The target is methylated-DNA--[protein]-cysteine S-methyltransferase from Pseudomonadota.

Target sequence: MLVRIKNNQAILNAPFGSILLTFADGDLIKCELSEAAVEEDLGSFVGHKAVKALQSYLKGDIHVLDSWKPSEDGTEFRRRVWKEIAKVRAGDTVTYGQIADSLDSSPRAVGSACGDNPLPIFVGCHRVVGKSNLGGFAHSAENVSIKCWLLKHEQQNM

Starting minibinder sequence: SKEDMRRVLKAAKQARKKLKKVKASGGAKKDRLRFMAYISKIAFIAVRMPEGKQRAFNIVDEIMRAYNQ

The predicted pose of the binder on its target:
Amino acid sequence: MLVRIKNNQAILNAPFGSILLTFADGDLIKCELSEAAVEEDLGSFVGHKAVKALQSYLKGDIHVLDSWKPSEDGTEFRRRVWKEIAKVRAGDTVTYGQIADSLDSSPRAVGSACGDNPLPIFVGCHRVVGKSNLGGFAHSAENVSIKCWLLKHEQQNM
Amino acid sequence: SKEDMRRVLKAAKQARKKLKKVKASGGAKKDRLRFMAYISKIAFIAVRMPEGKQRAFNIVDEIMRAYNQ
């Protein structure tokens, strides 16, 4: 597959497919996950600290991203949710209800905000699960395989 | 627990059954989503298991390898 990326992007292989990172003013602003693999890592930002940290995470250093600051590019409520999920360490999970209680909100509103997280993996929205099921991931039920992989990866490297 | 592993194995059986339907339908979206629901159930049980997590995740890996073939 021919992959074309912008000057402000990097794309990395992952065991579940690939990860596209977008940068602005030297900062990571977007992380997009895909099941489509790429042949090799690409982009002018391959040496960036976000890329190096992500590579370490994928190799099993699962706590390297625990202190990553969530995005500020969202509504006040979404930013509050992202800050709460950023507190969840690799290998742990919390429920939508637990976050909702801490924010005096509802599990549905929290779930929507989790799906809008622009920095999955870096800010661990995959660690937020339902009371009796895994829940969705990135607004798509088809992305549950990536969520499963991330949770497995963290459990295996604890 | 033994009860957790029983639930994993039951969900795995259902996932394998649904996988056959996914293959027979040429990967129809409805069938893929139902298959993934069982995978999600196994993973959910696995993250909460006090013991047997690795076996449960190995089961997920086996089924997913077959799904991706």

All structures and outcomes described here were computed rather than measured, and real binding may differ.

The first mutant carried D61L, in helix 3 of the binder. D61 lay against K152 of the target and formed a salt bridge with it. When it came to predicted binding, D61L was worse than the starting design, which was kept. The mutant could not be placed on the target with confidence, so its contacts were unknown. Leucine has no charge to pair with a lysine, and the loss of that pairing was the likely cost.

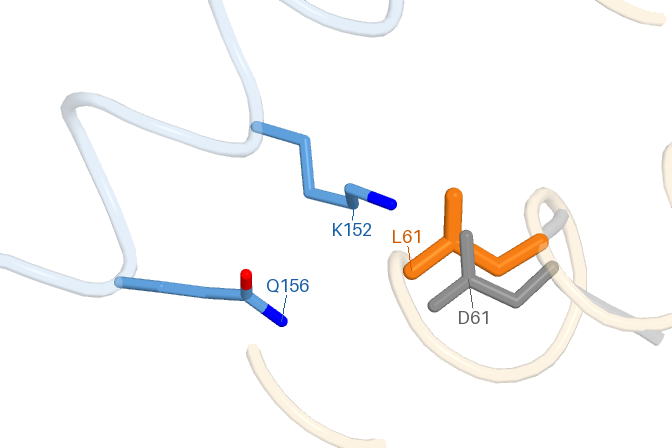
D61L laid onto the earlier design's pose, with the old side chain in gray, the new one in orange, and target residues K152 and Q156 in blue. Throughout, dashed lines are the polar contacts of just the one model drawn; a bond that most other predictions lack is treated as absent in the text.

In helix 2, I39K replaced an isoleucine that only grazed the target's C148. The predicted effect was a decrease in binding relative to the start, and I39 stayed. No reliable pose emerged for the lysine mutant. A charge may have been unwelcome beside this largely nonpolar stretch of target helix, or the isoleucine may have supported the binder's own fold.

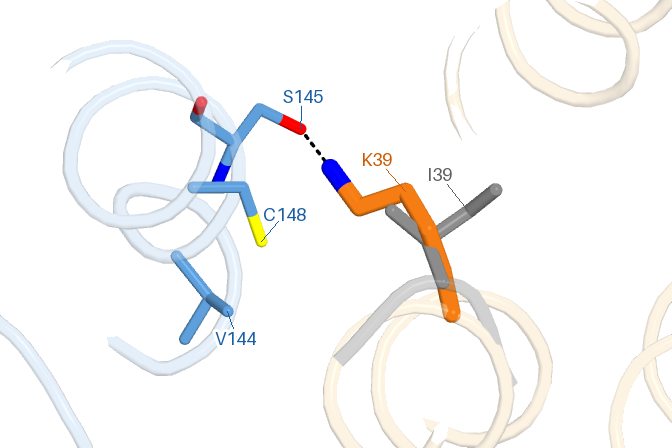
I39K beside target residues V144, S145 and C148.

D61R put a positive charge in place of the aspartate that paired with the target's K152. Once the arginine was in, the binder was predicted to hold the target far more loosely than the starting design did, and the change was dropped. Its position on the target was again uncertain. Removing the charge had hurt and reversing it hurt more, as one would expect if residue 61 needed to complement the lysine.

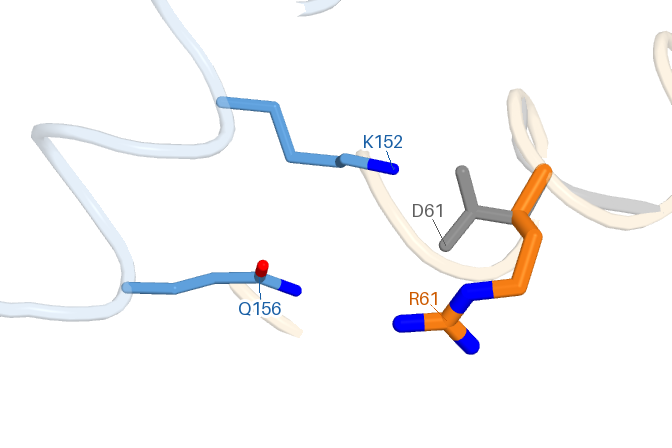
D61R laid onto the earlier design's pose, with target residues K152 and Q156.

V47I added one carbon to a helix 2 side chain that rested on the target's L151. Here, predicted binding got far better, and this mutant became the best design so far. I47 rested on the same leucine, so no new partner accounted for the gain. Probably isoleucine filled the hydrophobic space more snugly while keeping the beta-branched shape of valine.

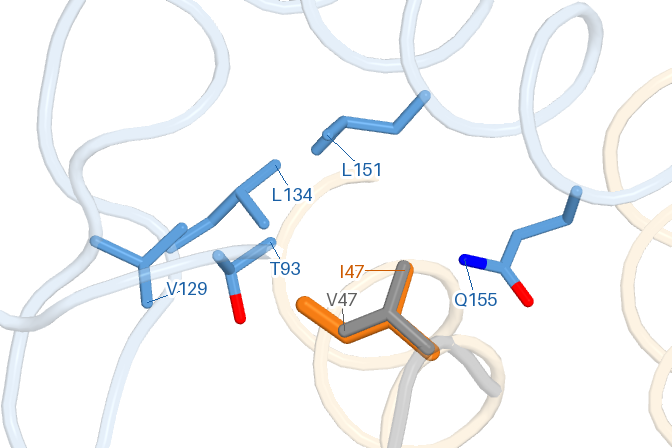
V47I among target residues T93, V129, L134, L151 and Q155.

I47F then put an aromatic ring in place of that isoleucine, opposite the target's L151. The computed result was a large drop in binding, so I47 was retained. The phenylalanine no longer packed against L151 and lay instead against the target's T93 and Q155. The ring seemed too bulky for a space that accepted valine and suited isoleucine better.

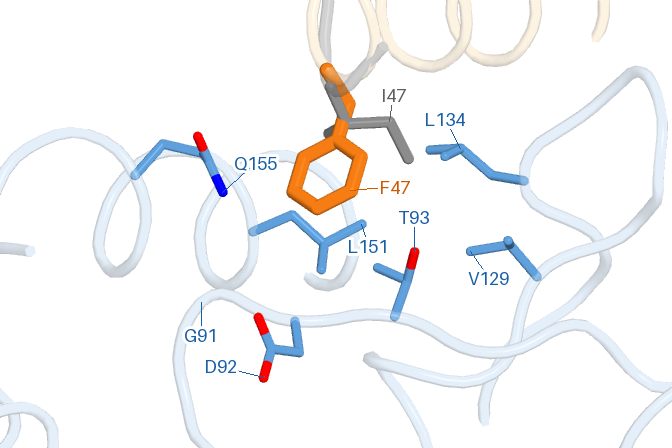
I47F with surrounding target residues, including T93, L151 and Q155.

In helix 3, F57E exchanged a ring that leaned on the target's K152 and Q155 for an acid. With glutamate there, the binder was expected to bind far more weakly than the best design so far, and F57 was kept. The pose was too uncertain to interpret. Lysine and glutamine both have methylene groups on which a ring can lie, and a possible charge pair with K152 apparently could not replace that packing.

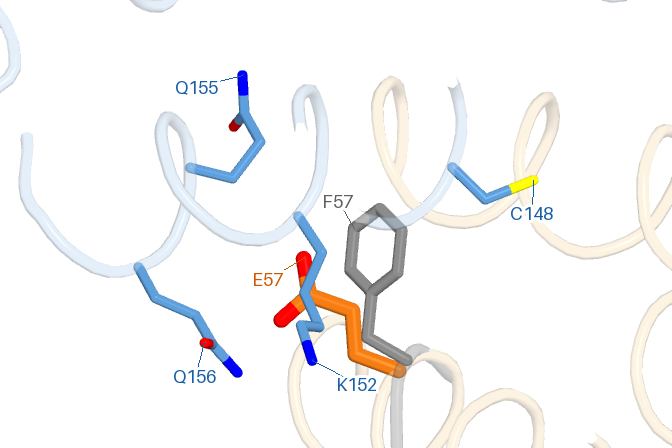
F57E laid onto the earlier design's pose, with target residues C148, K152, Q155 and Q156.

R32P replaced a helix 2 arginine that formed a salt bridge with the target's E142. For this mutant, modelled binding got worse, and the arginine stayed. Proline only brushed E142. Elsewhere, the binder's S40 gained a hydrogen bond to the backbone of the target's L134 and its A43 met the same residue, while I47 lost the target's L151. Proline both removes the charge and lacks the amide hydrogen that a helix uses, so either could have been responsible.

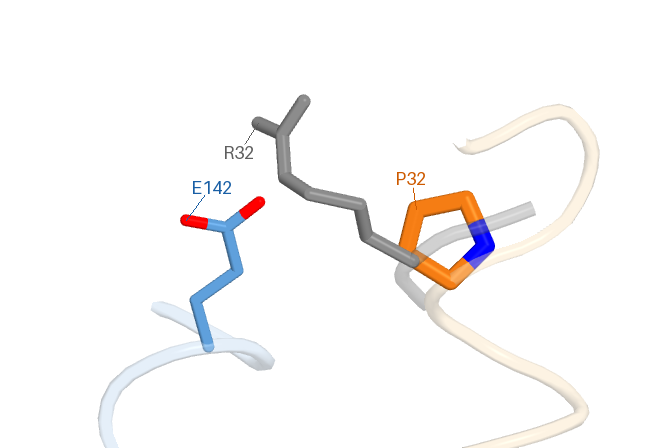
R32P opposite target residue E142.

A43V enlarged a helix 2 alanine that, in the best design so far, touched the target's C148. The prediction was a large increase in binding, and the change was carried forward with V47I. Valine reached both L134 and C148 of the target. Contacts also appeared from the binder's K29, I47 and F57 to the target's E142, Q155 and Q156, respectively. The two extra methyl groups probably filled a hydrophobic gap and helped both helices settle.

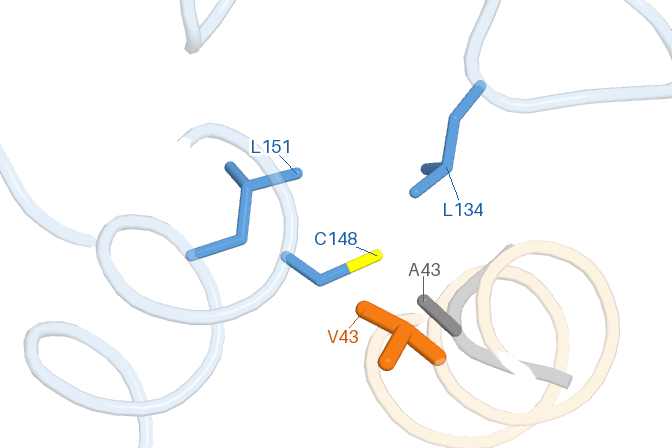
A43V with target residues L134, C148 and L151.

V43L lengthened the side chain that now spanned the target's L134 and C148. Once leucine took that place, the binder was predicted to grip the target far less tightly, so V43 remained. L43 kept C148 but gave up L134 for the target's K152. With alanine apparently too small and leucine too long or branched in the wrong place, this looked like a closely fitted site, much like position 47.

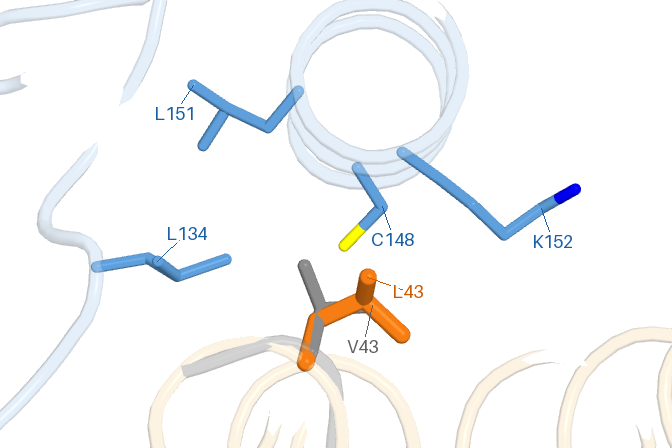
V43L with target residues L134, C148, L151 and K152.

One turn back along helix 2, S40D altered a serine in only light contact with the target's L134, V144 and C148. In this case predicted binding got far worse, and serine was kept. The aspartate did pack against L134 and hydrogen-bond to its backbone, so the contacts alone did not explain the loss. Stripping water from a carboxylate among nonpolar side chains may have cost more than the hydrogen bond returned.

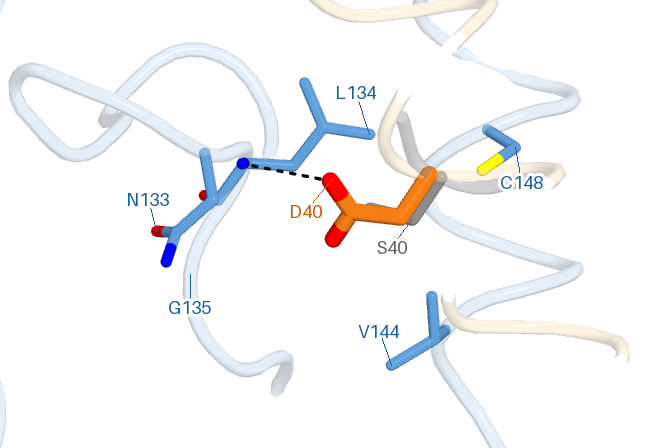
S40D with nearby target residues, including L134, V144 and C148.

Q54T shortened a helix 3 glutamine that just reached the target's Q156. The computed effect on binding was essentially nil, and the best design so far kept Q54. Threonine made no consistent contact with the target, which suggested that the glutamine's glancing touch had been worth little.

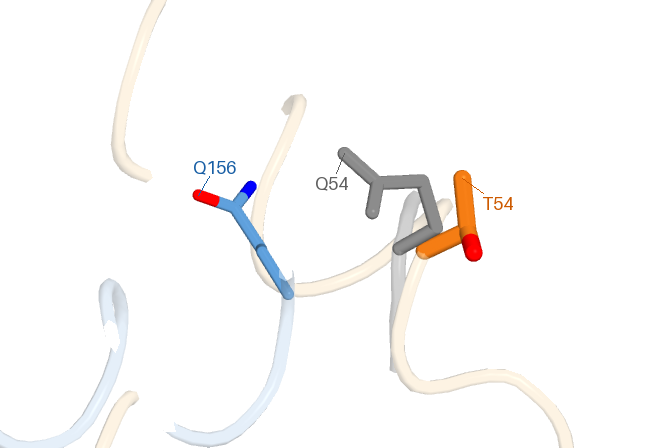
Q54T near target residue Q156.

K29N replaced a helix 2 lysine that lay against the target's E142 and formed a salt bridge with it. With asparagine in place, the binder was predicted to bind more tightly, and K29N joined V47I and A43V in the best design so far. N29 itself had no lasting contact with the target. However, the binder's L33 moved from the target's E142 to S140, while its M36 and S40 picked up the target's A141 and L134, respectively. The benefit was probably indirect: releasing the salt bridge may have let this part of the helix seat better.

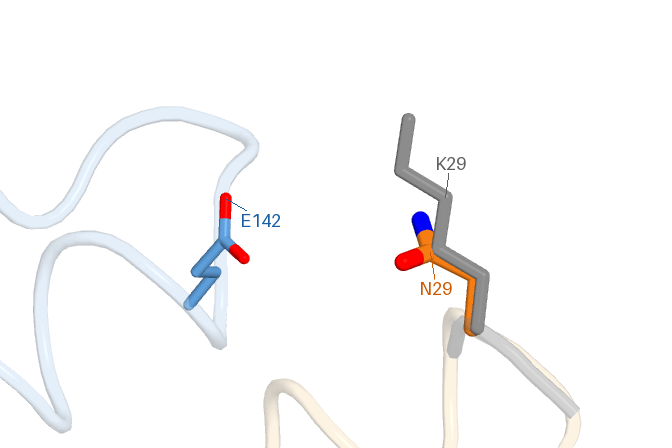
K29N opposite target residue E142.

F44T removed a helix 2 ring that lay across S132, N133 and L134 in a target loop. As for predicted binding, it got far worse, and F44 stayed. Threonine still touched S132 and N133 and hydrogen-bonded to the backbone of L134. The binder's S40 also bonded to that backbone, and its R48 to the backbone of the target's G130 and K131. Meanwhile, the binder's L33, M36 and I47 lost the target's S140, A141 and Q155, respectively. The added hydrogen bonds apparently could not make up for a broad nonpolar face and the packing lost along the helix.

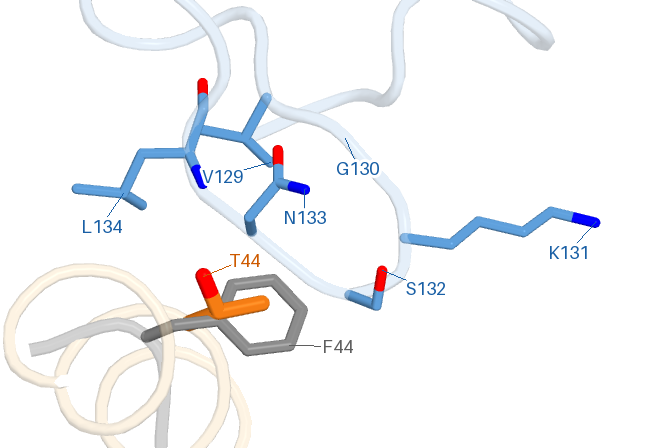
F44T beside the target loop from V129 to L134.

L33K put a charge on helix 2 where leucine nestled against the target's H139, S140 and A141. The modelled outcome was a decrease in binding, and the change was not kept. Lysine found no steady partner, and the binder's M36 and S40 came away from the target's A141 and L134. Both contacts had arrived with K29N, so the leucine may have been holding that arrangement in place.

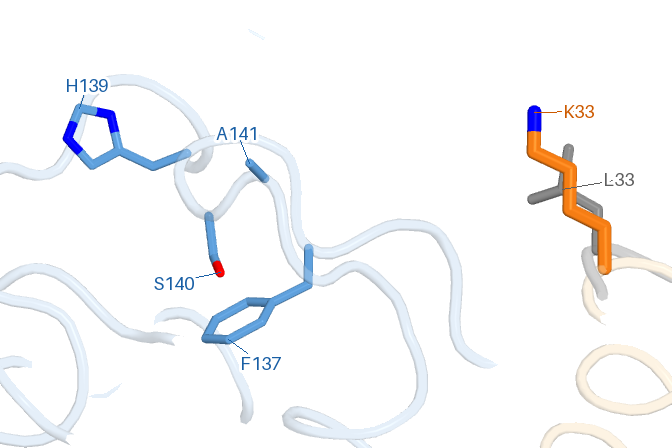
L33K with target residues F137, H139, S140 and A141.

F57E was next made in the background that included A43V and K29N, where the ring still lay on the target's K152 and Q155. Once it carried the glutamate, this binder was predicted to bind far more loosely, and F57 was retained. This time the contacts could be read: E57 packed against K152 without a salt bridge and lost Q155, while the binder's V60 also met K152. Losses in both backgrounds argued that the ring's packing mattered more here than an opposite charge.

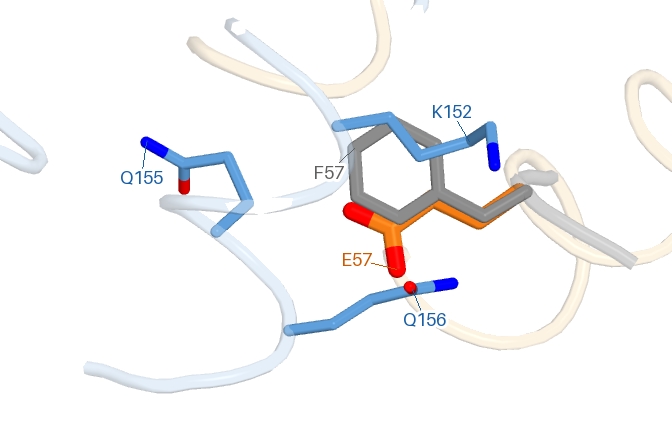
F57E with target residues K152, Q155 and Q156.

Q54V placed a small hydrophobic residue where glutamine skimmed the target's Q156. With this change, predicted binding stayed about where it was, and Q54 was left in place. Valine, like threonine, made no regular contact with the target. Position 54 seemed to lie too near the rim for its polarity to matter.

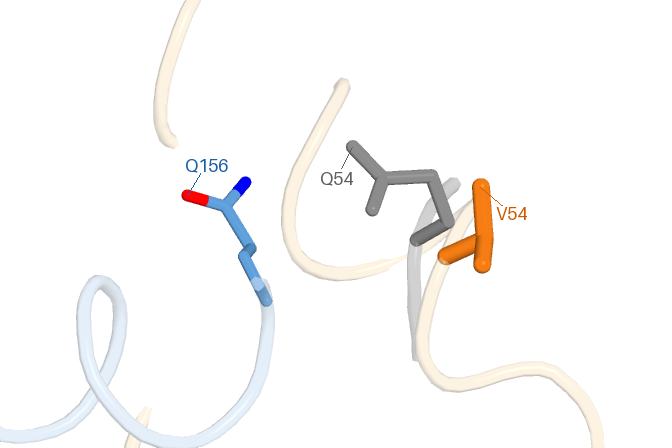
Q54V near target residue Q156.

L33R substituted arginine for the leucine that sat against the target's H139, S140 and A141. The expected effect was a fall in binding, so L33 was kept. Arginine made no stable contact, and the binder's M36 and S40 again lost the target's A141 and L134. Two long, positively charged residues had now behaved alike, suggesting that this patch preferred a compact nonpolar side chain.

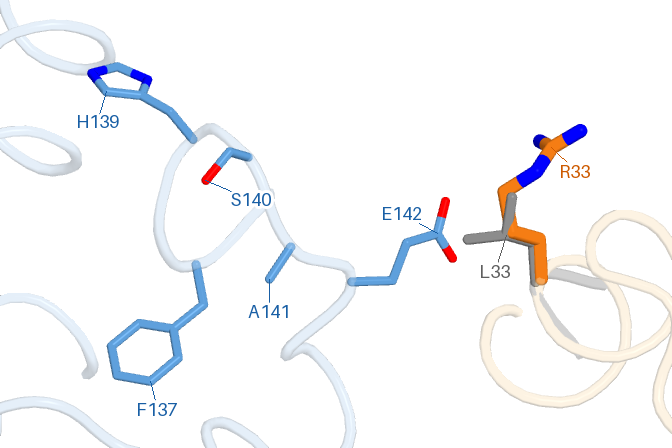
L33R with target residues F137, H139, S140, A141 and E142.

A37I enlarged a helix 2 alanine that touched the target's F137. With isoleucine installed, the binder was predicted to bind about as before, and the change was not carried forward. I37 still touched F137, while the binder's L33 lost the target's S140. There appeared to be room for the larger residue, though any benefit may have been offset by the shift nearby.

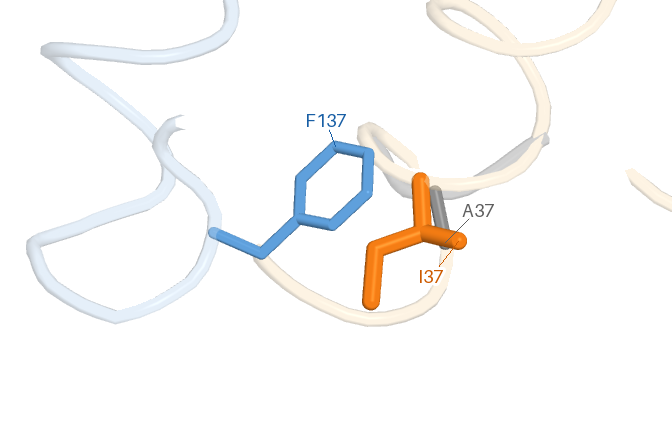
A37I beside target residue F137.

The best design overall combined K29N, A43V and V47I. It was predicted to bind far better than the start, and its interface was modelled with confidence.

Final sequence: SKEDMRRVLKAAKQARKKLKKVKASGGANKDRLRFMAYISKIVFIAIRMPEGKQRAFNIVDEIMRAYNQ

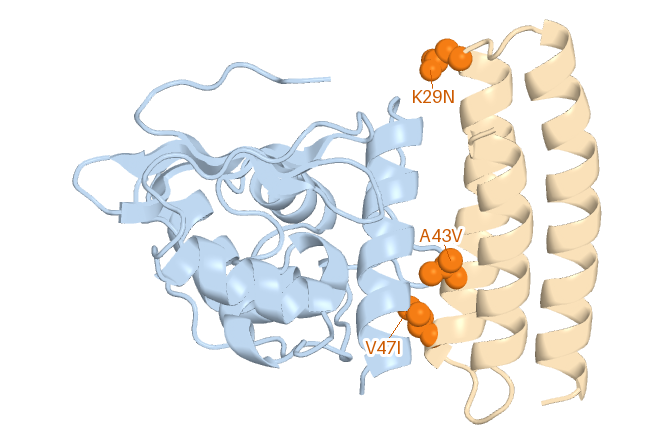
The whole final complex, with the target in pale blue, the binder in pale orange, and side chains that differ from the start as orange spheres.

For this target, the predictions favored a closely fitted nonpolar face on binder helix 2. At its center they preferred valine at 43, against the target's L134 and C148, and isoleucine at 47, near the target's L151 and Q155. At both positions, the smaller and the larger residue tried each did far worse. They also favored phenylalanine at 44 across the target's S132 to L134, a small uncharged serine at 40, and leucine at 33 against the target's H139 to A141. The binder's M36 covered the target's A141, V144 and S145, but was never varied. Asparagine was preferred to lysine at 29, even at the price of a salt bridge.

On helix 3, the predictions favored a ring at 57 lying on the target's K152 and Q155, and an acid at 61 to pair with K152. The binder's K53 added a hydrogen bond to Q155, whose value went untested. Positions 37 and 54 tolerated the replacements tried without benefit. The things to avoid were positive charge at 33 or 39, negative charge at 40 or 57, proline at 32, and loss of the acid at 61. Throughout, well-matched packing was a better guide to predicted binding than extra hydrogen bonds to the target's backbone.